Biochemist: The target is the psi subunit of bacterial DNA polymerase III: MLTPEIKTNLILKEIGIKRYSLRTNSDQSLQKKLHLYQKGNILALLENPFRDFNDQYKDLLRAIISSTNLDKGKEINKTITYCSNNELVEEIKDFEKLKLIIFFGKNSFEYNLDCPFIKAPSLNNLANDKNLKKNLWLDIKQNLKID

The starting binder is an antibody Fv: VH: EVQLVQSGAEVKKPGASVKVSCKASGYLDFFYSFYWVRQAPGQGLEWIGEIKGVIEAANFNEKFKSRATLTVDTSTSTAYLELSSLRSEDTAVYYCARNNYLSYWGQGTLVTVSS VL: DIQMTQSPSSLSASVGDRVTITCKASQNVDDDLAWFQQKPGKAPKGLIYSASSLQSGVPSRFSGSGSGTDFTLTISSLQPEDFATYYCQQYYELPGTFGQGTKVEIK

Computed backbone of the complex, before any changes:
């Protein structure tokens, strides 16, 4: 059963109209940035752009994604701005073939996503704590149903 | 700082086995795979195998599958390549490397197989 | 296994020359291709990953291009320290096969 909101979004998507919520109804003081990094079927949500990472954090992020065996494909980097969880969810839905989403860092949002979603420590904390790495791997296994 | 330190050179007779170690230090200590590559004298690079640290599962070039064993000791961040039934054509420098595009390399271990 | 064929197998060049080395895969590898430099008696050194991304600390005179099956390493102005053997490697699927190498020598 489709709600009116879902019905409206489906219609707008079908006729190719992009959202036009620019500045007419926005609360500019609440806008947030999020940096998206996709490799293959894995989407990482980052507090800083991937290109700004030092080698340690780039290596760690790529190793985490590679550990899934779902990293076949091109790298995609995108920075988005959003005000609400709904806006963020809509931006994520535009990414194709996702099998896992991992948010690295502080996360206070509740997400209703069709794709498995993991809340992970920051890359800095992960790099310095082997137990946090082990816990993240357990979460990855569970969400991807790896034995 | 990332470092890969391999065990020293070895001289073996045909039919013997060799076990080469590779100790990793720095931030490459959990999610990373170990890769093994060899180079015979005057020859190119030859991919031997991979072991994924988190699942301890190995994948081999078919050429080595029956004779090679890859293991990892995650407590010491040390990987091992064991190659059995050695032949003179196994004389080579054996390298370990980290990540799938091989950004970090060990210094190499010369294995000489001669009668 | 994916076969990687480099051209040429060797070349002679002078300091300051533009050098181009090609690598051809027997099937599509997307952009999962790396380039390495190796000097005699030394371990290989990574130069380029993802076909065109420069490794940290690698001089900007090195560049990579290509996607799919055809790849190129370019040295825009050859320096004395660039005389070495160069290898390509695909890491799209296992085994991560190498090209046979290209030796770059001083003319």
């Amino acid at each position: 059963m489709l709600t009116p909101e879902i019905k409206t979004n489906l219609i707008l998507k079908e006729i190719g109209i992009k959202r036009y919520s620019l500045r007419t109804n926005s609360d500019q003081s609440l806008q947030k940035k999020l940096h998206l990094y996709q490799k293959g079927n894995i989407l990482a949500l980052l507090e800083n752009p991937f290109r700004d990472f030092n080698d340690q954090y780039k290596d760690l992020l790529r190793a985490i994604i590679s550990s899934t065996n779902l990293d076949k494909g091109k790298e995609i980097n995108k920075t988005i701005t959003y005000c609400s969880n709904n806006e963020l969810v809509e931006e994520i839905k535009d990414f194709e073939k996702l099998k896992l989403i991992i948010f690295f860092g502080k996360n206070s949002f509740e997400y209703n996503l069709d794709c498995p979603f993991i809340k992970a420590p920051s890359l800095n904390n992960l790099a310095n704590d082997k137990n946090l790495k082990k816990n993240l791997w357990l979460d990855i296994k569970q969400n991807l149903k790896i034995d | 700082e990332v470092q890969l330190v391999q065990s020293g050179a070895e001289v073996k007779k045909p039919g013997a086995s060799v076990k080469v170690s590779c100790k990793a230090s720095g931030y490459l200590d959990f999610f990373y795979s170990f890769y093994w590559v060899r180079q015979a004298p005057g020859q190119g690079l030859e991919w031997i195998g991979e072991i994924k640290g988190v699942i301890e599962a190995a994948n081999f070039n078919e050429k080595f599958k029956s004779r090679a064993t890859l293991t990892v000791d995650t407590s010491t961040s040390t990987a091992y390549l064991e190659l059995s039934s050695l032949r003179s054509e196994d004389t080579a420098v054996y390298y370990c490397a980290r990540n799938n595009y091989l950004s970090y390399w060990g210094q190499g271990t010369l294995v000489t197989v001669s009668s | 296994d994916i076969q990687m064929t480099q051209s040429p197998s060797s070349l002679s060049a002078s300091v300051g020359d533009r050098v181009t080395i090609t690598c051809k895969a027997s099937q599509n590898v997307d952009d999962d291709l790396a380039w390495f430099q190796q000097k005699p008696g030394k371990a290989p050194k990574g130069l380029i990953y993802s076909a065109s991304s420069l490794q940290s600390g690698v001089p900007s005179r090195f560049s990579g291009s290509g996607s799919g099956t055809d790849f190129t390493l370019t040295i825009s102005s050859l320096q004395p320290e660039d005389f070495a053997t160069y290898y390509c490697q695909q890491y799209y699927e296992l085994p991560g096969t190498f090209g046979q190498g290209t030796k770059v020598e001083i003319k």

Where do they meet?

Structural biologist: The heavy chain faces helices bearing hydrophobic Ala63, Ile64, Leu136 and Trp137, alongside charged Asp59, Arg62 and Lys133. The light chain reaches Lys39 and the loop around Lys72. Binder residues carry H: or L:, target residues have no prefix, and numbering is sequential along each chain. All structures and binding outcomes here are computed, not measured.

Biochemist: What happens with H:phenylalanine 30 to tyrosine and H:phenylalanine 31 to arginine?

Structural biologist: The design scores far below the start, which remains our reference. In CDR-H1, H:Phe30 originally lies against Lys130, Lys133, Lys134 and Trp137, and H:Phe31 against Ala63, Ile64, Lys133, Leu136 and Trp137. Burying arginine there is plausibly costly, but the variant cannot be placed reliably.

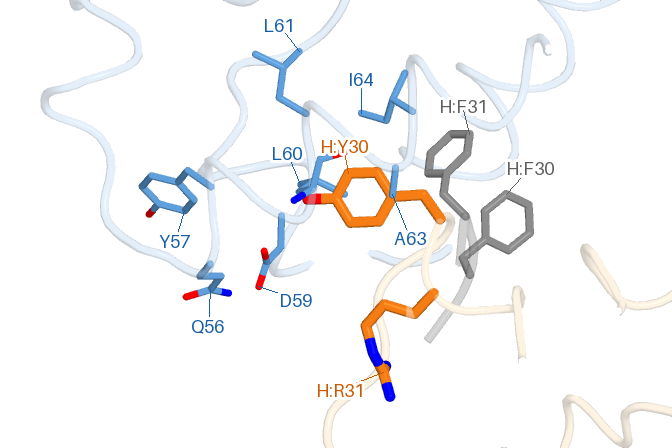
H:phenylalanine 30 to tyrosine and H:phenylalanine 31 to arginine are overlaid on the earlier pose near Ala63 and Ile64, with old side chains gray, new ones orange and target residues blue. Throughout, dashed lines are the polar contacts of just the one model drawn; the text follows the consensus of the predictions, so the two can differ.

Biochemist: And H:tyrosine 32 to aspartate with L:aspartate 30 to tyrosine?

Structural biologist: This is predicted to bind better and becomes the reference. L:Tyr30 rests on Gly73, which the aspartate only grazed, while H:Asp32 brushes Asp59 and Ala63 where the tyrosine had no steady partner. Covering the glycine may help offset lost contacts with Lys130, though either mutation could be responsible.

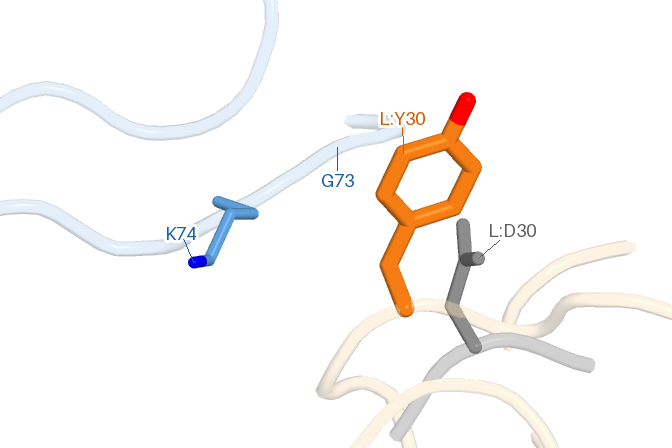
L:aspartate 30 to tyrosine is shown beside Gly73 and Lys74.

Biochemist: What about L:serine 56 to alanine and L:tyrosine 91 to tryptophan?

Structural biologist: The pair is predicted to be damaging. The tryptophan reaches Lys39 and Lys72, where tyrosine only skimmed Arg62, but alanine cannot keep the serine's hydrogen bond to Asp55. Some heavy-chain packing on Gln56 and Asp59 also disappears, so the losses may outweigh the gains.

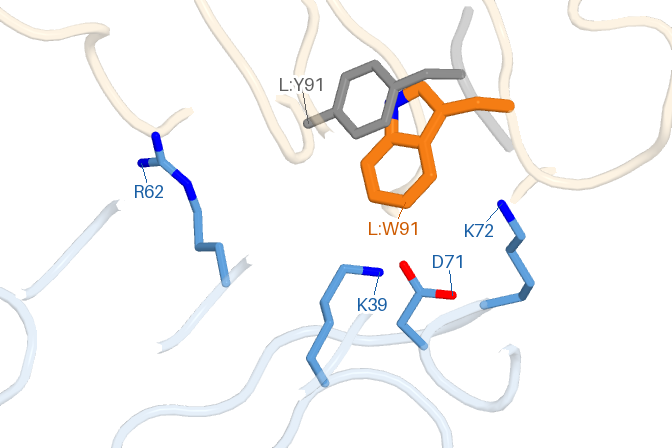
L:tyrosine 91 to tryptophan is shown with Lys39, Arg62 and Lys72.

Biochemist: How about H:tyrosine 27 to tryptophan with L:tyrosine 30 to leucine?

Structural biologist: It scores about level, so the reference stands. The larger ring keeps Gln56 and Asp59, adding contact with Asp55 and a hydrogen bond to Asp59. Leucine sits more loosely on Gly73, and the effects may cancel.

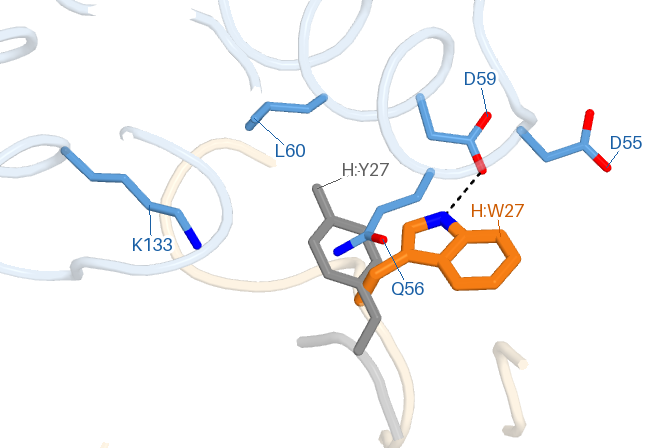
H:tyrosine 27 to tryptophan appears beside Asp55, Gln56 and Asp59.

Biochemist: And H:phenylalanine 31 to tryptophan with L:tyrosine 30 to arginine?

Structural biologist: Predicted binding is worse. Tryptophan keeps the phenylalanine's partners and adds Leu60 and a hydrogen bond to Ser67, while arginine lets go of Gly73. That loss may be the cost, or the bulkier ring may fit less comfortably.

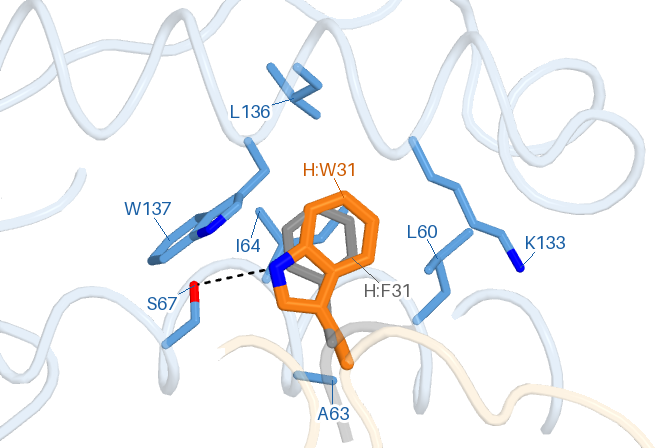
H:phenylalanine 31 to tryptophan is shown among Leu60, Ile64, Ser67 and Trp137.

Biochemist: What of H:tyrosine 27 to asparagine and H:asparagine 99 to arginine?

Structural biologist: That scores below the reference. Arginine presses closer to Asp59, but H:Asn27 gives up the ring's packing on Gln56 and Asp59 and merely grazes Lys130. The binder shifts, parting H:Val54 from Trp137 and breaking the hydrogen bond from H:Tyr104 to Asp59.

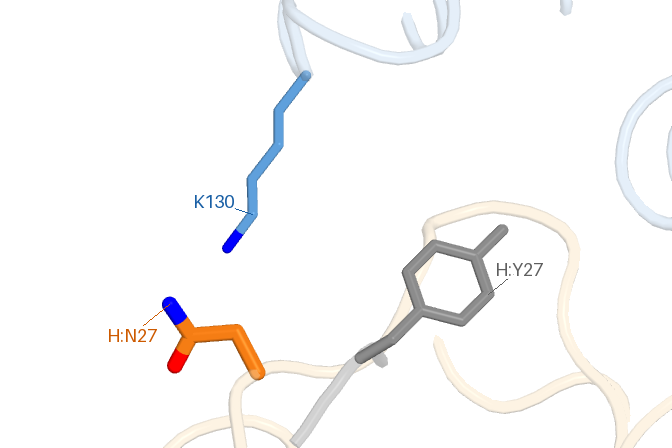
H:tyrosine 27 to asparagine is shown near Lys130, with the old binder overlaid on the new pose.

Biochemist: Suppose we take H:phenylalanine 30 to glutamate and L:tyrosine 49 to glutamate?

Structural biologist: Together they are predicted to be deleterious. They form salt bridges with Lys133 and Arg62, respectively, but surrender aromatic packing on Lys134, Trp137 and Arg62. Exposed charge pairs compete with water and may not repay that loss.

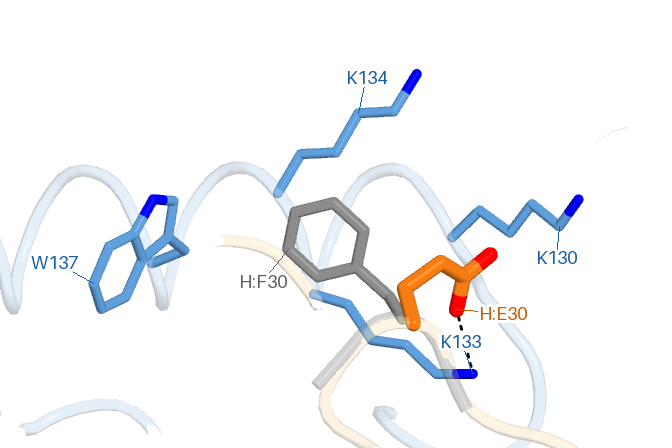
H:phenylalanine 30 to glutamate appears with Lys130, Lys133, Lys134 and Trp137.

Biochemist: And H:tyrosine 101 to arginine with L:glutamate 93 to leucine?

Structural biologist: This is predicted to bind worse. In CDR-H3, a ring lying on Arg62 becomes a positive charge beside it, probably repulsive despite a new salt bridge to Asp59. H:Tyr104 also loses Asp59. Neither residue at L:93 makes steady contact.

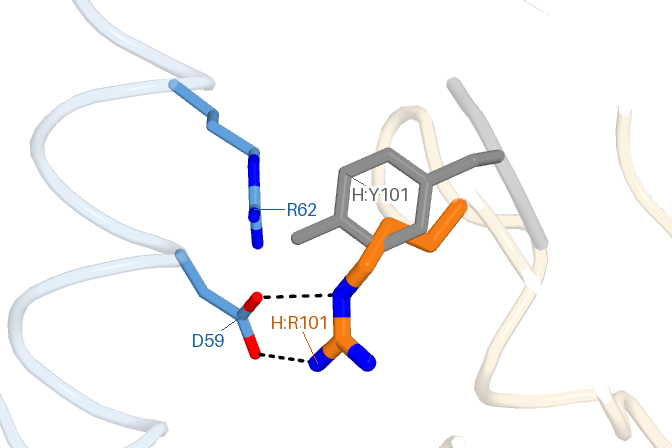
H:tyrosine 101 to arginine is shown with Asp59 and Arg62.

Biochemist: What about H:aspartate 32 to glutamate with L:tyrosine 30 to leucine?

Structural biologist: The pair is predicted to be neutral and is not kept. The longer glutamate settles against Ala63, and leucine covers Gly73 as tyrosine did. A salt bridge between L:Glu93 and Lys72 appears, while hydrogen bonds to Asp71 and Glu75 go.

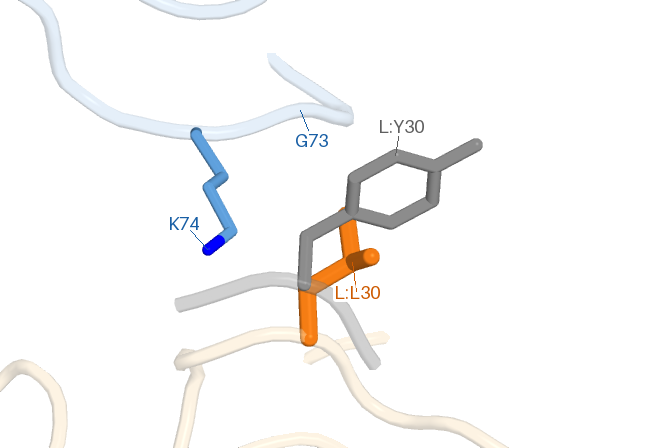
L:tyrosine 30 to leucine appears beside Gly73 and Lys74.

Biochemist: How do H:aspartate 29 to tryptophan and L:serine 50 to tyrosine fare?

Structural biologist: They score below the reference. Tryptophan finds no lasting partner, forfeiting the aspartate's Leu60 contact and Lys133 salt bridge. Tyrosine lies against Lys39, Arg62 and Glu75 but loses the serine's hydrogen bonds to the latter two. Bulk seems a poor substitute for these polar links.

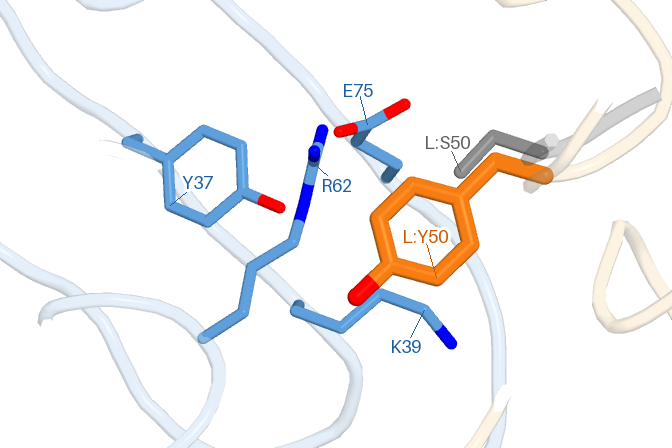
L:serine 50 to tyrosine is shown with Lys39, Arg62 and Glu75.

Biochemist: And L:tyrosine 49 to phenylalanine with L:serine 50 to arginine?

Structural biologist: That is predicted to be severely damaging. Framework position L:49 keeps its ring on Arg62. L:Arg50 gains a salt bridge to Glu75 but sits near Arg62, formerly a hydrogen-bond partner, while L:Asp31 ends up close to Glu75. These like-charge pairings are plausible culprits.

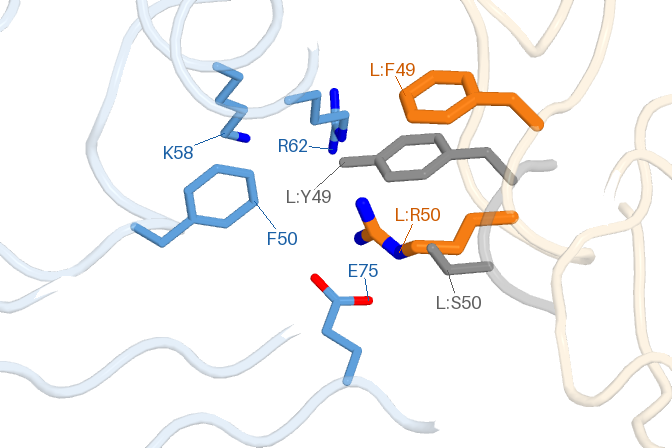
L:serine 50 to arginine and L:tyrosine 49 to phenylalanine appear near Arg62 and Glu75.

Biochemist: What about H:asparagine 100 to valine and L:tyrosine 91 to valine?

Structural biologist: These are predicted to be beneficial, giving a new reference. H:Val100 drops a hydrogen bond to Asp71 and only brushes Ser66, Asp71 and Lys72. L:Val91 trades a glancing Arg62 contact for a backbone hydrogen bond with Lys72, and L:Asp31 gains one to the Glu75 backbone. Compact side chains may let the loops settle, though neither mutation is isolated.

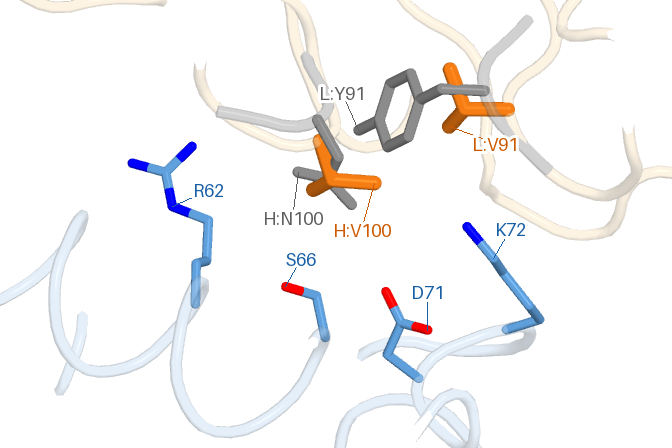
H:asparagine 100 to valine and L:tyrosine 91 to valine are shown with Arg62, Ser66, Asp71 and Lys72.

Biochemist: And H:asparagine 99 to glycine with H:tyrosine 101 to phenylalanine?

Structural biologist: They are predicted to be tolerated, with no gain, so the reference stays. Phenylalanine keeps Arg62 and adds Lys58 and Asp59. That may balance the asparagine's lost hydrogen bond to Asp59 and the release of Gln56 and Asp59 by H:Tyr27.

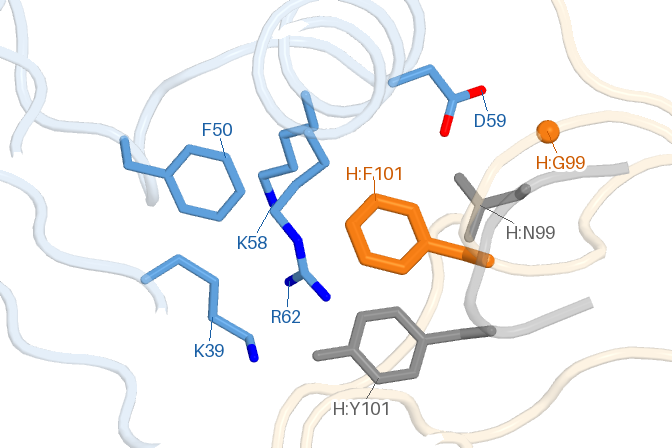
H:tyrosine 101 to phenylalanine and H:asparagine 99 to glycine appear near Lys58, Asp59 and Arg62.

Biochemist: What follows from H:phenylalanine 30 to histidine and H:phenylalanine 31 to valine?

Structural biologist: The design is predicted to bind worse. Histidine loses hold of Lys133, Lys134 and Trp137, and valine retains only Ala63. These smaller residues apparently leave the hydrophobic patch underfilled.

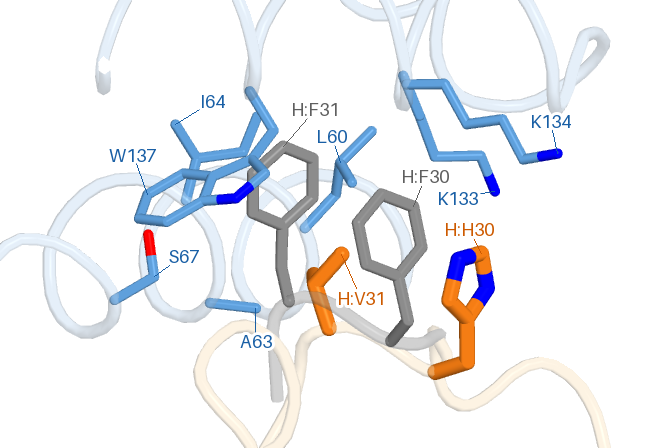
H:phenylalanine 31 to valine and H:phenylalanine 30 to histidine are shown with Ala63, Lys133 and Trp137.

Biochemist: How about H:lysine 52 to histidine and H:valine 100 to leucine?

Structural biologist: That scores far below the reference. In CDR-H2, histidine loses the lysine's hydrogen bond to the Ser66 backbone, perhaps for lack of reach. Leucine still only skims Asp71 and Lys72, and L:Asp31 loses its bond to Glu75. These changes do not fully explain so large a drop.

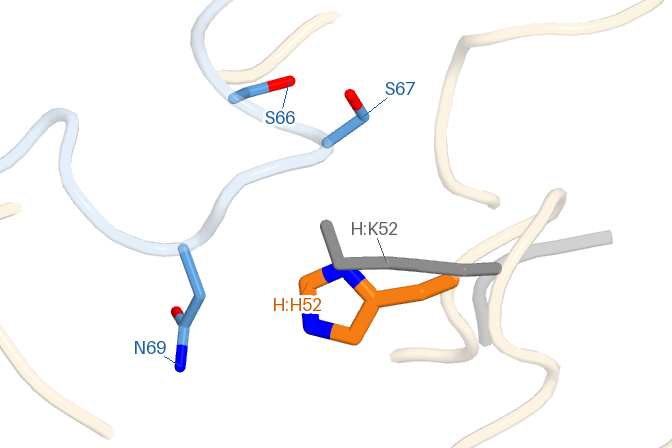
H:lysine 52 to histidine appears beside Ser66, Ser67 and Asn69.

Biochemist: And H:tyrosine 27 to arginine with L:serine 56 to proline?

Structural biologist: The combination is predicted to be deleterious. Arginine abandons the tyrosine's partners, Asp55, Gln56 and Asp59, and lies near positively charged Lys130. Proline touches Asp55 but lacks the serine's hydrogen-bonding hydroxyl. Either could hurt.

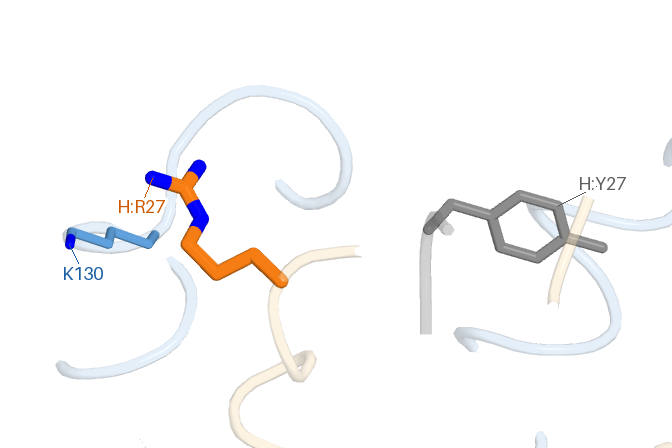
H:tyrosine 27 to arginine is shown near Lys130, with the old binder overlaid on the new pose.

Biochemist: What about H:phenylalanine 31 to methionine and L:aspartate 32 to glutamate?

Structural biologist: This scores below the reference. Methionine keeps Ile64 and Lys133 but misses Ala63, Leu136 and Trp137. Glutamate preserves the Lys39 salt bridge and the bond to the Gly73 backbone, yet loses Lys72, while its CDR-L1 neighbours release Gly73 and Glu75. Similar chemistry seemingly cannot replace shape.

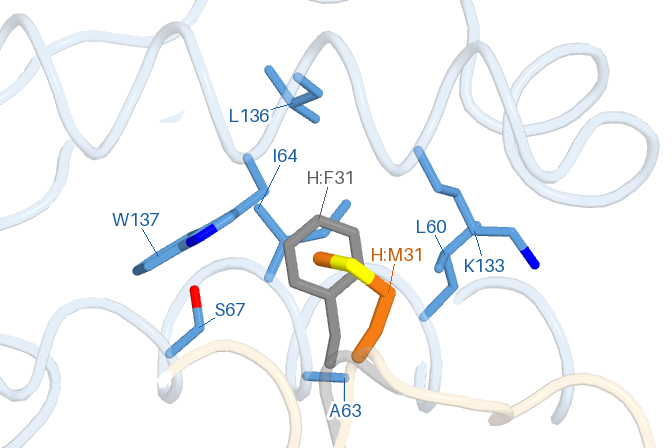
H:phenylalanine 31 to methionine is shown among Ala63, Ile64, Lys133 and Trp137.

Biochemist: Which design is best overall?

Structural biologist: It combines H:tyrosine 32 to aspartate, L:aspartate 30 to tyrosine, H:asparagine 100 to valine and L:tyrosine 91 to valine. It scores far above the start, with a confidently predicted interface: VH: EVQLVQSGAEVKKPGASVKVSCKASGYLDFFDSFYWVRQAPGQGLEWIGEIKGVIEAANFNEKFKSRATLTVDTSTSTAYLELSSLRSEDTAVYYCARNVYLSYWGQGTLVTVSS VL: DIQMTQSPSSLSASVGDRVTITCKASQNVYDDLAWFQQKPGKAPKGLIYSASSLQSGVPSRFSGSGSGTDFTLTISSLQPEDFATYYCQQVYELPGTFGQGTKVEIK

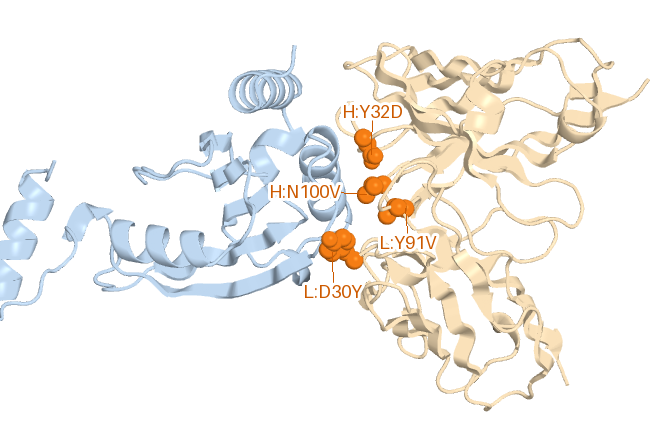
The final complex shows the target in pale blue and the binder in pale orange, with mutated side chains as orange spheres.

Biochemist: So what does this target want?

Structural biologist: With the caution that mutations came in pairs, the predictions favor phenylalanines at H:30 and H:31 around Trp137, and aromatic rings at H:27 near Asp59 and at H:101 and L:49 against Arg62. They favor keeping H:Asp29 and L:Asp32 for Lys133 and Lys39, along with hydrogen bonds from H:Lys52, H:Tyr104, L:Ser50 and L:Ser56. Near the Lys72 loop they prefer compact valines at H:100 and L:91, with tyrosine or leucine at L:30, accompanied by an acidic residue at H:32 beside Ala63. They disfavor positive charges beside Arg62, shrinking the CDR-H1 rings, and trading aromatic packing for salt bridges.